A nanobody against a putative bacterial pterin-4-alpha-carbinolamine dehydratase

A helical glutamate, sharing a surface with leucines and a proline-rich loop, marks the site studied here on a putative bacterial pterin-4-alpha-carbinolamine dehydratase. The binder is a nanobody of 118 residues. All structures and effects on binding are computed estimates, presumably reasonable but not measured.

Target sequence: MSTTAEQLSQKKCAPCEGGVPPLSAQEARDLVAQVEGWVISDDGKRIRREWTAKHFKAAMEFLNRVAELAEEDGHHPDLHLSGYRHVTIELTTHAIGGLSENDFILAAKINRLPIAIRG

Starting nanobody: ELQLVESGGGLVQAGGSLTVSCAASGFTFSDYTMGWSRQAPGKERELVAYILRLGISGYEDTVKGRFTISRDNAKNTLYLQMNSLKPEDTAMYYCARRDTVTGEPDYWGQGTQVTVSG

Structure prediction before any mutation:
Amino acid sequence: MSTTAEQLSQKKCAPCEGGVPPLSAQEARDLVAQVEGWVISDDGKRIRREWTAKHFKAAMEFLNRVAELAEEDGHHPDLHLSGYRHVTIELTTHAIGGLSENDFILAAKINRLPIAIRG
Amino acid sequence: ELQLVESGGGLVQAGGSLTVSCAASGFTFSDYTMGWSRQAPGKERELVAYILRLGISGYEDTVKGRFTISRDNAKNTLYLQMNSLKPEDTAMYYCARRDTVTGEPDYWGQGTQVTVSG
């Protein structure tokens, strides 16, 4: 059952002003359980997921889809491509120095994007 | 000062629906995660649902699909729509503000009684 994941993927990111507290550790743990493949960083301030794409072109196509999504929602992840096909995406909300609902909204949407992966 | 005032409780037959509301004042409502908890006679208070600032919500398993939590930040009001009510849902329902650091309730309303007969 992915009811909360569906809620996340249906939301649009909203501006997050400085001075608003980040999600609590418990809230972040509850939300990360709803976005397959994402893990919370040791300091609790970021989430990340890794993929190994089929090849370089597949990685680039996926990253371009993520870029389009990020522009639509106005929330921008850190994107990393290494080893020609290893993709790492990290999310945080810089304005508040931690995690917001926006990070999990975008993670849920990224999880729905197609990526050609090795077998 | 800081107030959470629940309303809308009452007697309803099994299978029926009821909406309870919580009017908040004395703090910046939109900055906080809010929740509904309930306490049946002889039982401990239990979390029913919570809702984050942007409307993402979570539910206890026994109410998923039947209850819907919502918030109207412009009106400083929290809602719980309860459908397909069962006698086991009979309880005092409490609105709570949740602490921004710990995520635990730090302020409670007085409660509103929901009684499901049948």

Numbering runs sequentially along each chain and follows no antibody scheme. At the start, the binder's CDR2 loop meets that glutamate, target Glu101, through Leu52, Arg53, Leu54 and Ile56. In CDR1, Thr33 hydrogen-bonds to target Glu27, and in CDR3, Thr100 rests on target Pro21. Each variant is made from the current lead, the best binder so far, and its mutations are kept only if it takes over that role.

The pair p.Ser57Thr and p.Val101Ser likely makes the nanobody a far looser binder than the starting design. Binder Ser57 hydrogen-bonds to target Gln7 through both backbone and side chain, while binder Val101 only grazes target Ser24 and Ala25. The variant has no reliable modelled placement, and neither mutation can be singled out.

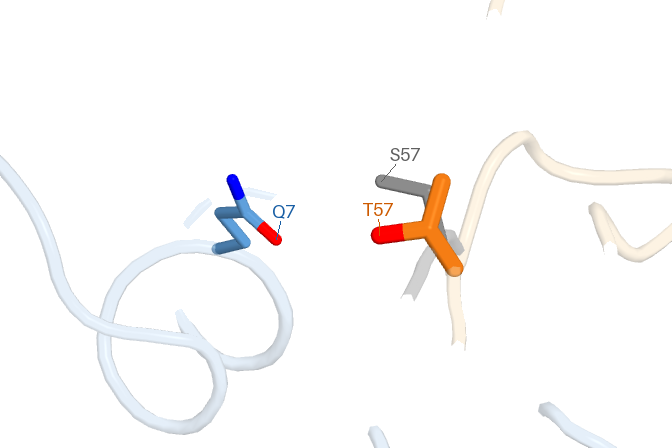
The p.Ser57Thr mutation, with the old side chain in gray, the new one in orange and target Gln7 in blue. Dashes in these pictures mark polar contacts in a single prediction; a bond that most other predictions lack is treated as absent in the text.

The p.Arg53Asp variant is predicted to underperform the current lead by a wide margin. Binder Arg53 lies against target Val20, and its backbone bonds to target Glu101. With aspartate, no convincing complex emerges, plausibly because a short acid gives up the packing and brings negative charge near the glutamate.

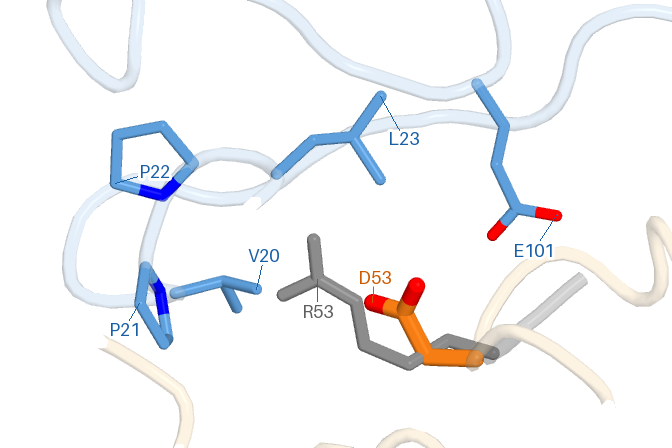
The p.Arg53Asp variant overlaid on the earlier pose, near target Val20, Pro21 and Glu101.

With p.Leu52Val, the binder is expected to hold the target much less firmly. Binder Leu52 fits among target Glu27, Leu31 and Glu101, whereas the valine variant cannot be placed with confidence. Valine is also hydrophobic but shorter, which suggests that reach and shape matter here.

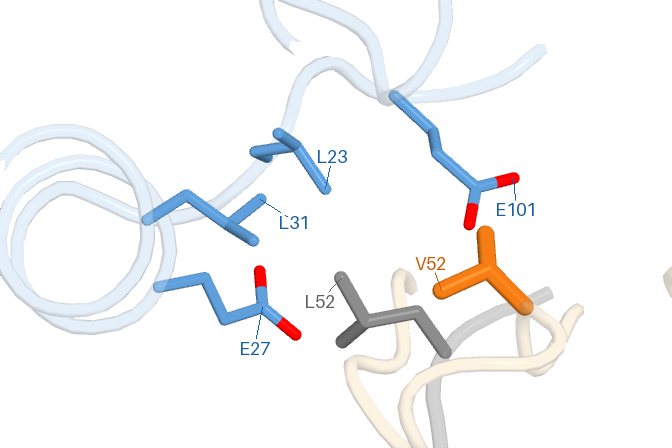
The p.Leu52Val mutation among target Leu23, Glu27, Leu31 and Glu101.

Compared with the current lead, p.Asp31Ile in CDR1 produces tighter predicted binding and is carried forward. The aspartate only brushes target Val20, but isoleucine packs against target Pro21, whose nonpolar ring probably suits a hydrocarbon partner. Binder Ile56 also shifts, gaining contact with target Gln7 and a backbone bond to Glu101 while leaving Ile105.

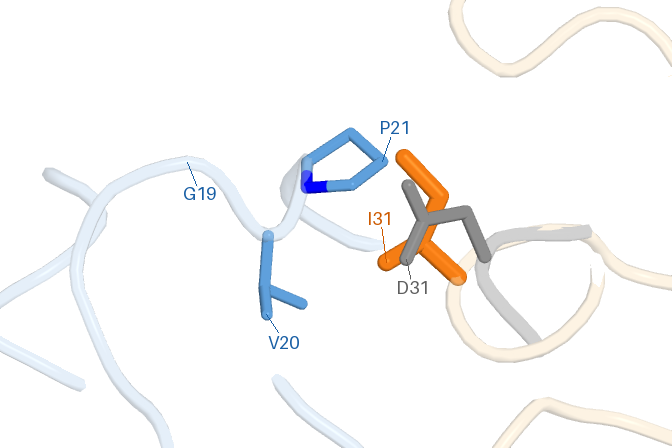
The p.Asp31Ile mutation beside target Gly19, Val20 and Pro21.

For p.Arg53Leu with p.Ile56Trp, the predicted effect on binding is strongly unfavorable. In the current lead, binder Arg53 covers target Val20, and binder Ile56 nestles among target Thr3, Gln7, Leu8, Lys11 and Glu101. The variant finds no dependable position. Tryptophan may be too bulky for that space, though losing the arginine could also be responsible.

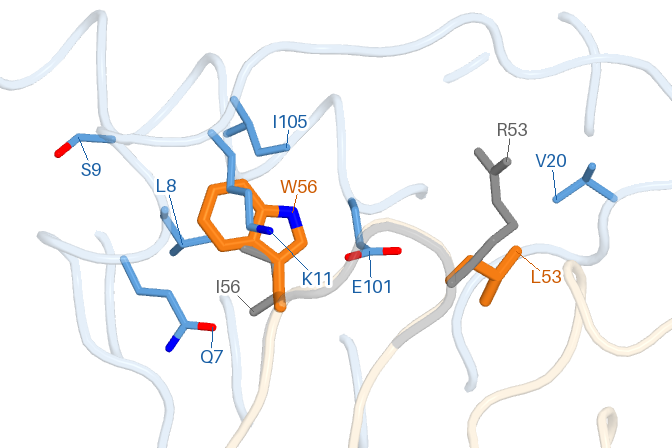
The p.Ile56Trp and p.Arg53Leu variant overlaid on the earlier pose, near target Leu8, Lys11, Val20 and Glu101.

The p.Leu54Arg mutation likely makes for a much looser binder. Binder Leu54 bonds through its backbone to target Lys11 and Glu101 and packs against Ala14 and Glu101. Arginine leaves the complex unresolved despite the nearby acid, perhaps because a long, charged side chain fits poorly in the leucine's place.

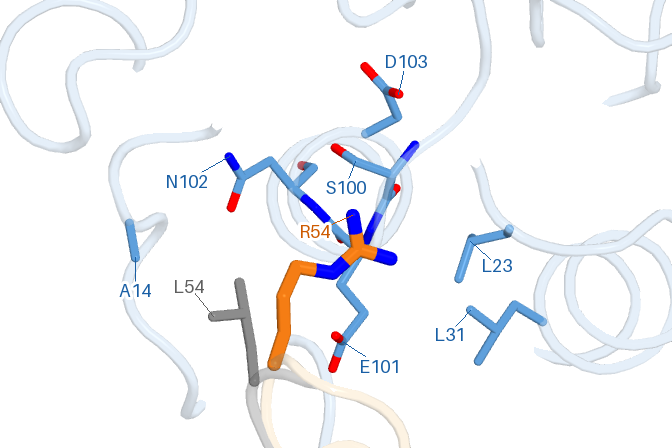
The p.Leu54Arg variant overlaid on the earlier pose, near target Ala14, Glu101 and Asn102.

In predicted binding, the variant with p.Leu54Ser and p.Ser57Thr falls far short of the current lead. The original residues engage target Lys11, Ala14 and Glu101 from position 54 and target Gln7 from position 57, and no trustworthy arrangement replaces this one. Serine would offer little of leucine's nonpolar surface, but its effect is not isolated.

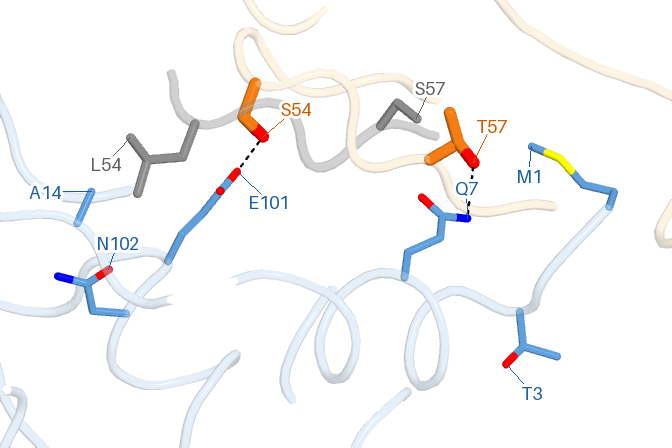
The p.Leu54Ser and p.Ser57Thr mutations with target Gln7, Ala14 and Glu101.

With p.Tyr59Phe and p.Thr100Glu, the binder is expected to hold less firmly. Either ring at binder position 59 only skims target Met1 and Ser2, and binder Glu100 still meets target Pro21. Binder Ile56 trades target Gln7 for Ile105. A charge beside proline may be costly, but the contacts do not settle the cause.

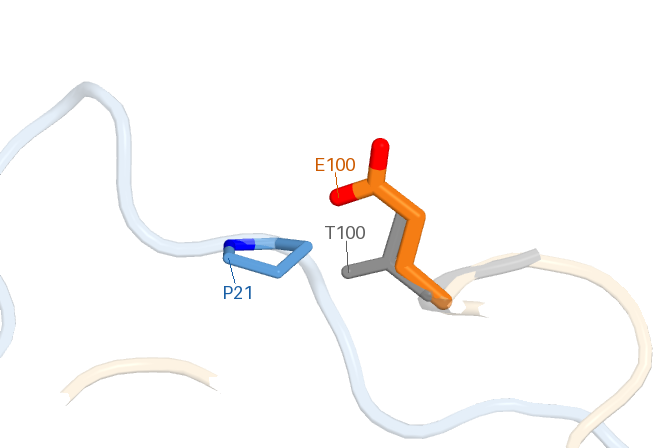
The p.Thr100Glu mutation beside target Pro21.

Together, p.Leu54Tyr and p.Gly55Ala produce looser computed binding. Binder Tyr54 keeps target Glu101 but loses the bond to Lys11 and the packing against Ala14. Binder Ala55 lacks the glycine's backbone bond to target Glu101, and binder Ile31 leaves target Pro21. Added bulk at either position may distort this part of CDR2.

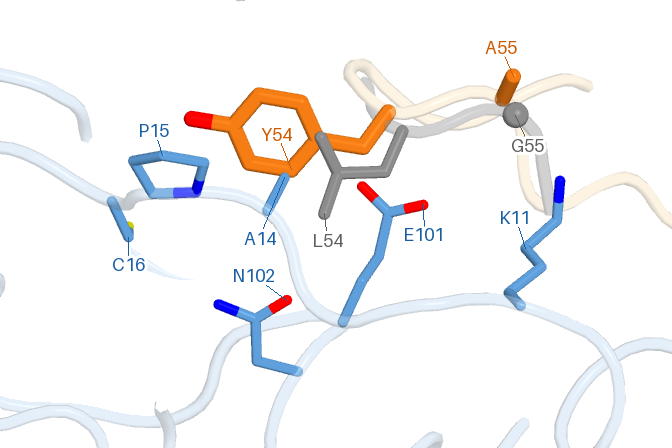
The p.Leu54Tyr and p.Gly55Ala mutations with target Lys11, Ala14 and Glu101.

For p.Gly58Gln with p.Arg98Leu, the predicted effect is favorable, and both enter the current lead. Where glycine scarcely reaches the target's N-terminus, binder Gln58 packs against target Thr4 and hydrogen-bonds to it. Binder Tyr50 gains a bond to target Asp30, the binder's Ser57 backbone bonds to target Thr4, and binder Leu52 reaches target Leu23, while packing against target Met1 and Thr3 is lost. In CDR3, Leu98 merely grazes target Glu27, where arginine had no steady contact. Glutamine thus seems the likelier contributor, though it is not tested alone.

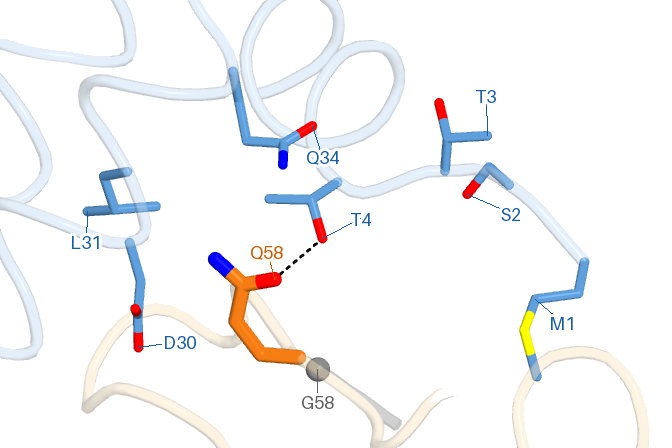
The p.Gly58Gln mutation near target Thr4, Asp30 and Leu31.

The pair p.Leu52Arg and p.Ile56His likely loosens binding greatly. Binder Leu52 touches target Leu23, Glu27, Leu31 and Glu101, and binder Ile56 touches target Gln7, Leu8, Lys11 and Glu101. The variant yields no credible complex, consistent with polar replacements being poor partners for the target's leucines.

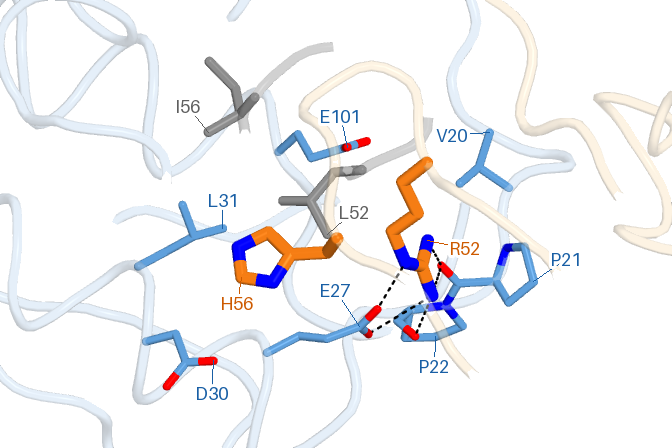
The p.Leu52Arg and p.Ile56His mutations with target Glu27, Leu31 and Glu101.

The variant with p.Ile31Asp and p.Gln58Gly is predicted to trail the current lead badly. These reversions reduce the contacts with target Pro21 and the Thr4 region to glancing ones, and binder Leu52 and Ile56 lose some of theirs. Only Leu98 still differs from the starting binder, so it appears unable to sustain the earlier gains alone.

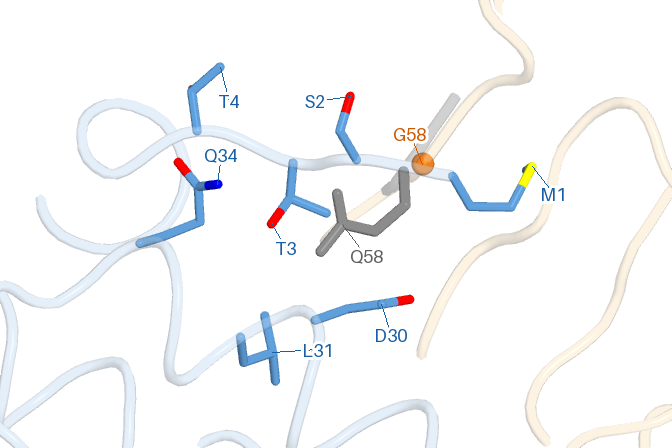
The p.Gln58Gly mutation near target Thr3, Thr4 and Asp30.

With p.Thr100Leu, the modelled hold on the target is much weaker. Leucine still lies against target Pro21, as threonine does, but binder Ile31 loses its contact there. The larger side chain may crowd Ile31 off the proline they share.

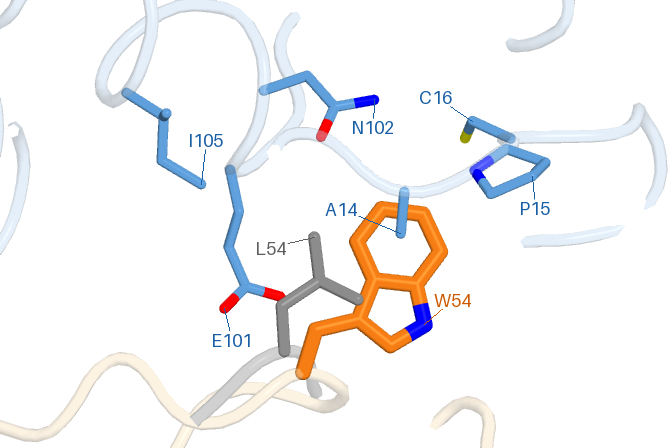
The p.Leu54Trp mutation near target Ala14, Glu101 and Ile105.

Compared with the current lead, p.Leu54Trp, which is tried just before p.Thr100Leu and on the same background, produces far looser predicted binding. The leucine's backbone bonds to target Lys11 and Glu101 and its packing against Ala14 give way to an uncertain placement. The large indole probably does not fit where leucine does.

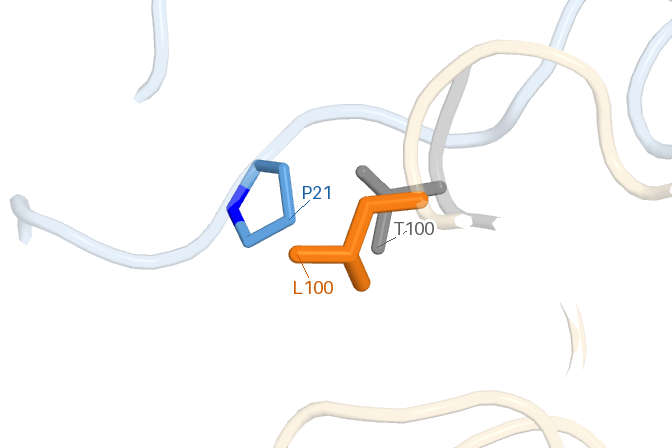
The p.Thr100Leu mutation beside target Pro21.

For p.Thr33Asn in CDR1, the computed verdict is unfavorable. Both residues hydrogen-bond to target Glu27, but only threonine also packs against it. Its methyl-bearing branch may supply a fit that the amide lacks.

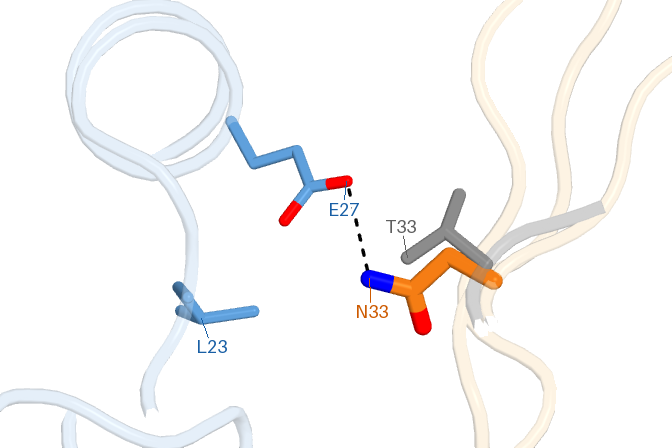
The p.Thr33Asn mutation with target Leu23 and Glu27.

The pair p.Ser57Thr and p.Gln58Phe likely makes a tighter binder, and both are retained. Binder Thr57 preserves serine's bonds to target Thr4 and Gln7. Binder Phe58 gives up the hydrogen bond to target Thr4 but spreads across Thr4, Asp30 and Leu31. That broader packing plausibly outweighs the departure of binder Leu52 from target Leu23 and of binder Ile56 from target Glu101, although neither mutation is isolated. Threonine at 57, present in two earlier setbacks, is evidently acceptable in this setting.

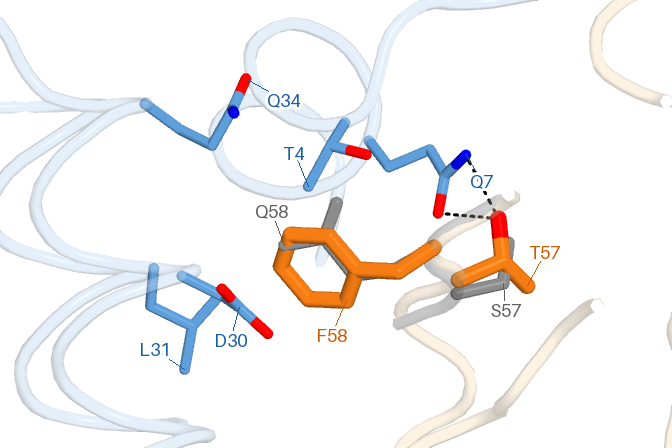
The p.Gln58Phe and p.Ser57Thr mutations with target Thr4, Gln7, Asp30 and Leu31.

The variant with p.Phe58Met and p.Thr100Val underperforms the current lead in predicted binding. Methionine retains target Asp30 but misses Thr4 and Leu31, and binder Thr57 loses its backbone bond to target Thr4. Valine keeps the contact with target Pro21. Loss of the broad ring is a reasonable explanation, despite some new packing by binder Leu52 and Ile56, but valine may contribute.

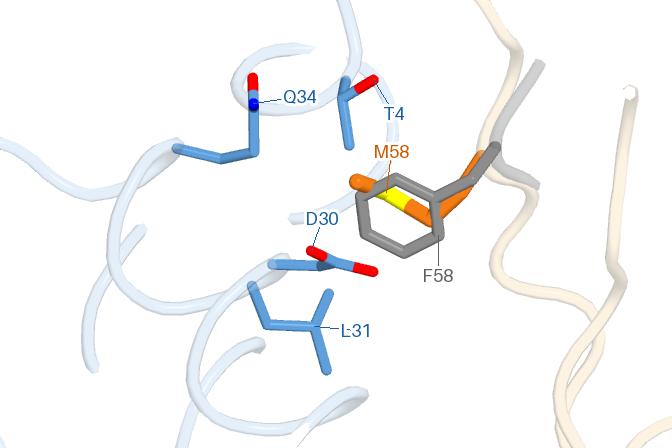
The p.Phe58Met mutation with target Thr4, Asp30, Leu31 and Gln34.

With p.Leu54Glu and p.Leu98Lys, the binder is expected to grip less firmly. Binder Glu54 keeps the backbone bonds but loses target Ala14 and sets an acid against target Glu101. Binder Arg53 exchanges its bond to that glutamate for one to the backbone of target Pro21. Neither residue at 98 makes steady contact, so lost packing and repulsion at 54 are the likelier causes.

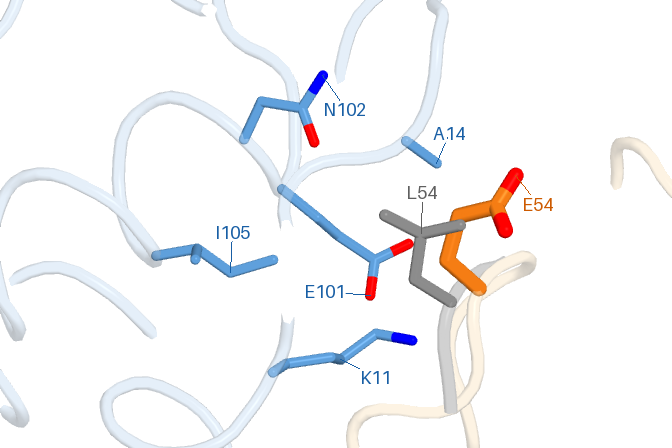
The p.Leu54Glu mutation with target Lys11, Ala14 and Glu101.

Together, p.Leu54Ile and p.Thr102Val produce looser modelled binding. Binder Ile54 packs against target Lys11 and Glu101 but loses Ala14 and the backbone bond to Glu101, while binder Ile31 and Leu52 also lose packing. In CDR3, Val102 turns a glancing touch into a backbone bond with target Gln26, and binder Val101 bonds similarly to target Ala25. Even with a new salt bridge from binder Arg53 to target Glu101, these gains apparently do not compensate.

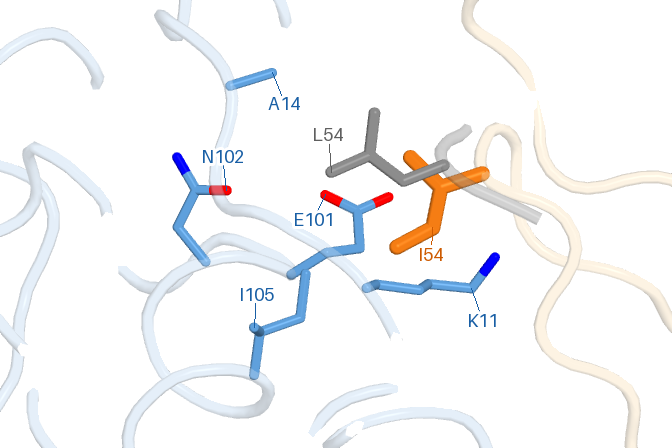
The p.Leu54Ile mutation with target Lys11, Ala14 and Glu101.

The best design overall carries p.Asp31Ile, p.Ser57Thr, p.Gly58Phe and p.Arg98Leu. It is predicted to bind far better than the start, with a confidently modelled interface.

Final nanobody: ELQLVESGGGLVQAGGSLTVSCAASGFTFSIYTMGWSRQAPGKERELVAYILRLGITFYEDTVKGRFTISRDNAKNTLYLQMNSLKPEDTAMYYCARLDTVTGEPDYWGQGTQVTVSG

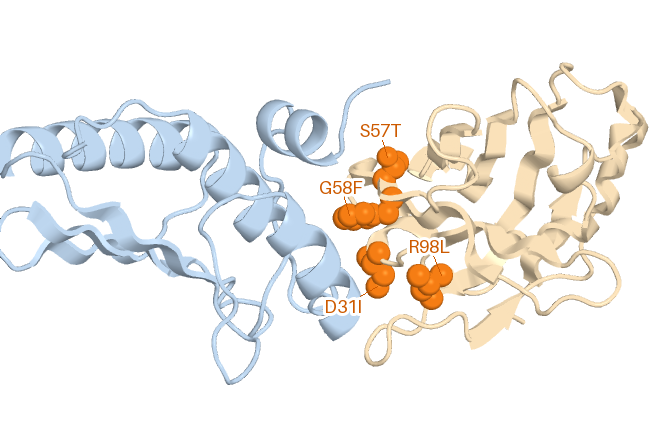
The final complex, with the target in pale blue, the binder in pale orange and side chains that differ from the start as orange spheres.

The predictions favor a binder whose CDR2 carries the interface. They favor Leu52 against target Glu27, Leu31 and Glu101, Arg53 over target Val20, and Ile56 beside target Leu8 and Lys11. At binder position 54, leucine fares best of the residues tried, reaching target Ala14 while its backbone bonds to Lys11 and Glu101. A small hydroxyl residue at 57 serves target Gln7, and an aromatic ring at 58 spans target Thr4, Asp30 and Leu31. Outside CDR2, the favored arrangement has binder Thr33 on target Glu27, with binder Ile31 and a compact Thr100 sharing target Pro21.

The predictions argue against acids near target Glu101, a shorter side chain at binder position 52, and extra bulk at 54 or 100. Less directly, through paired mutations, they also disfavor charge at 52, replacement of Gly55 and rings at 56. They favor adding nonpolar contact at the edges of the interface while preserving the close fit around the glutamate.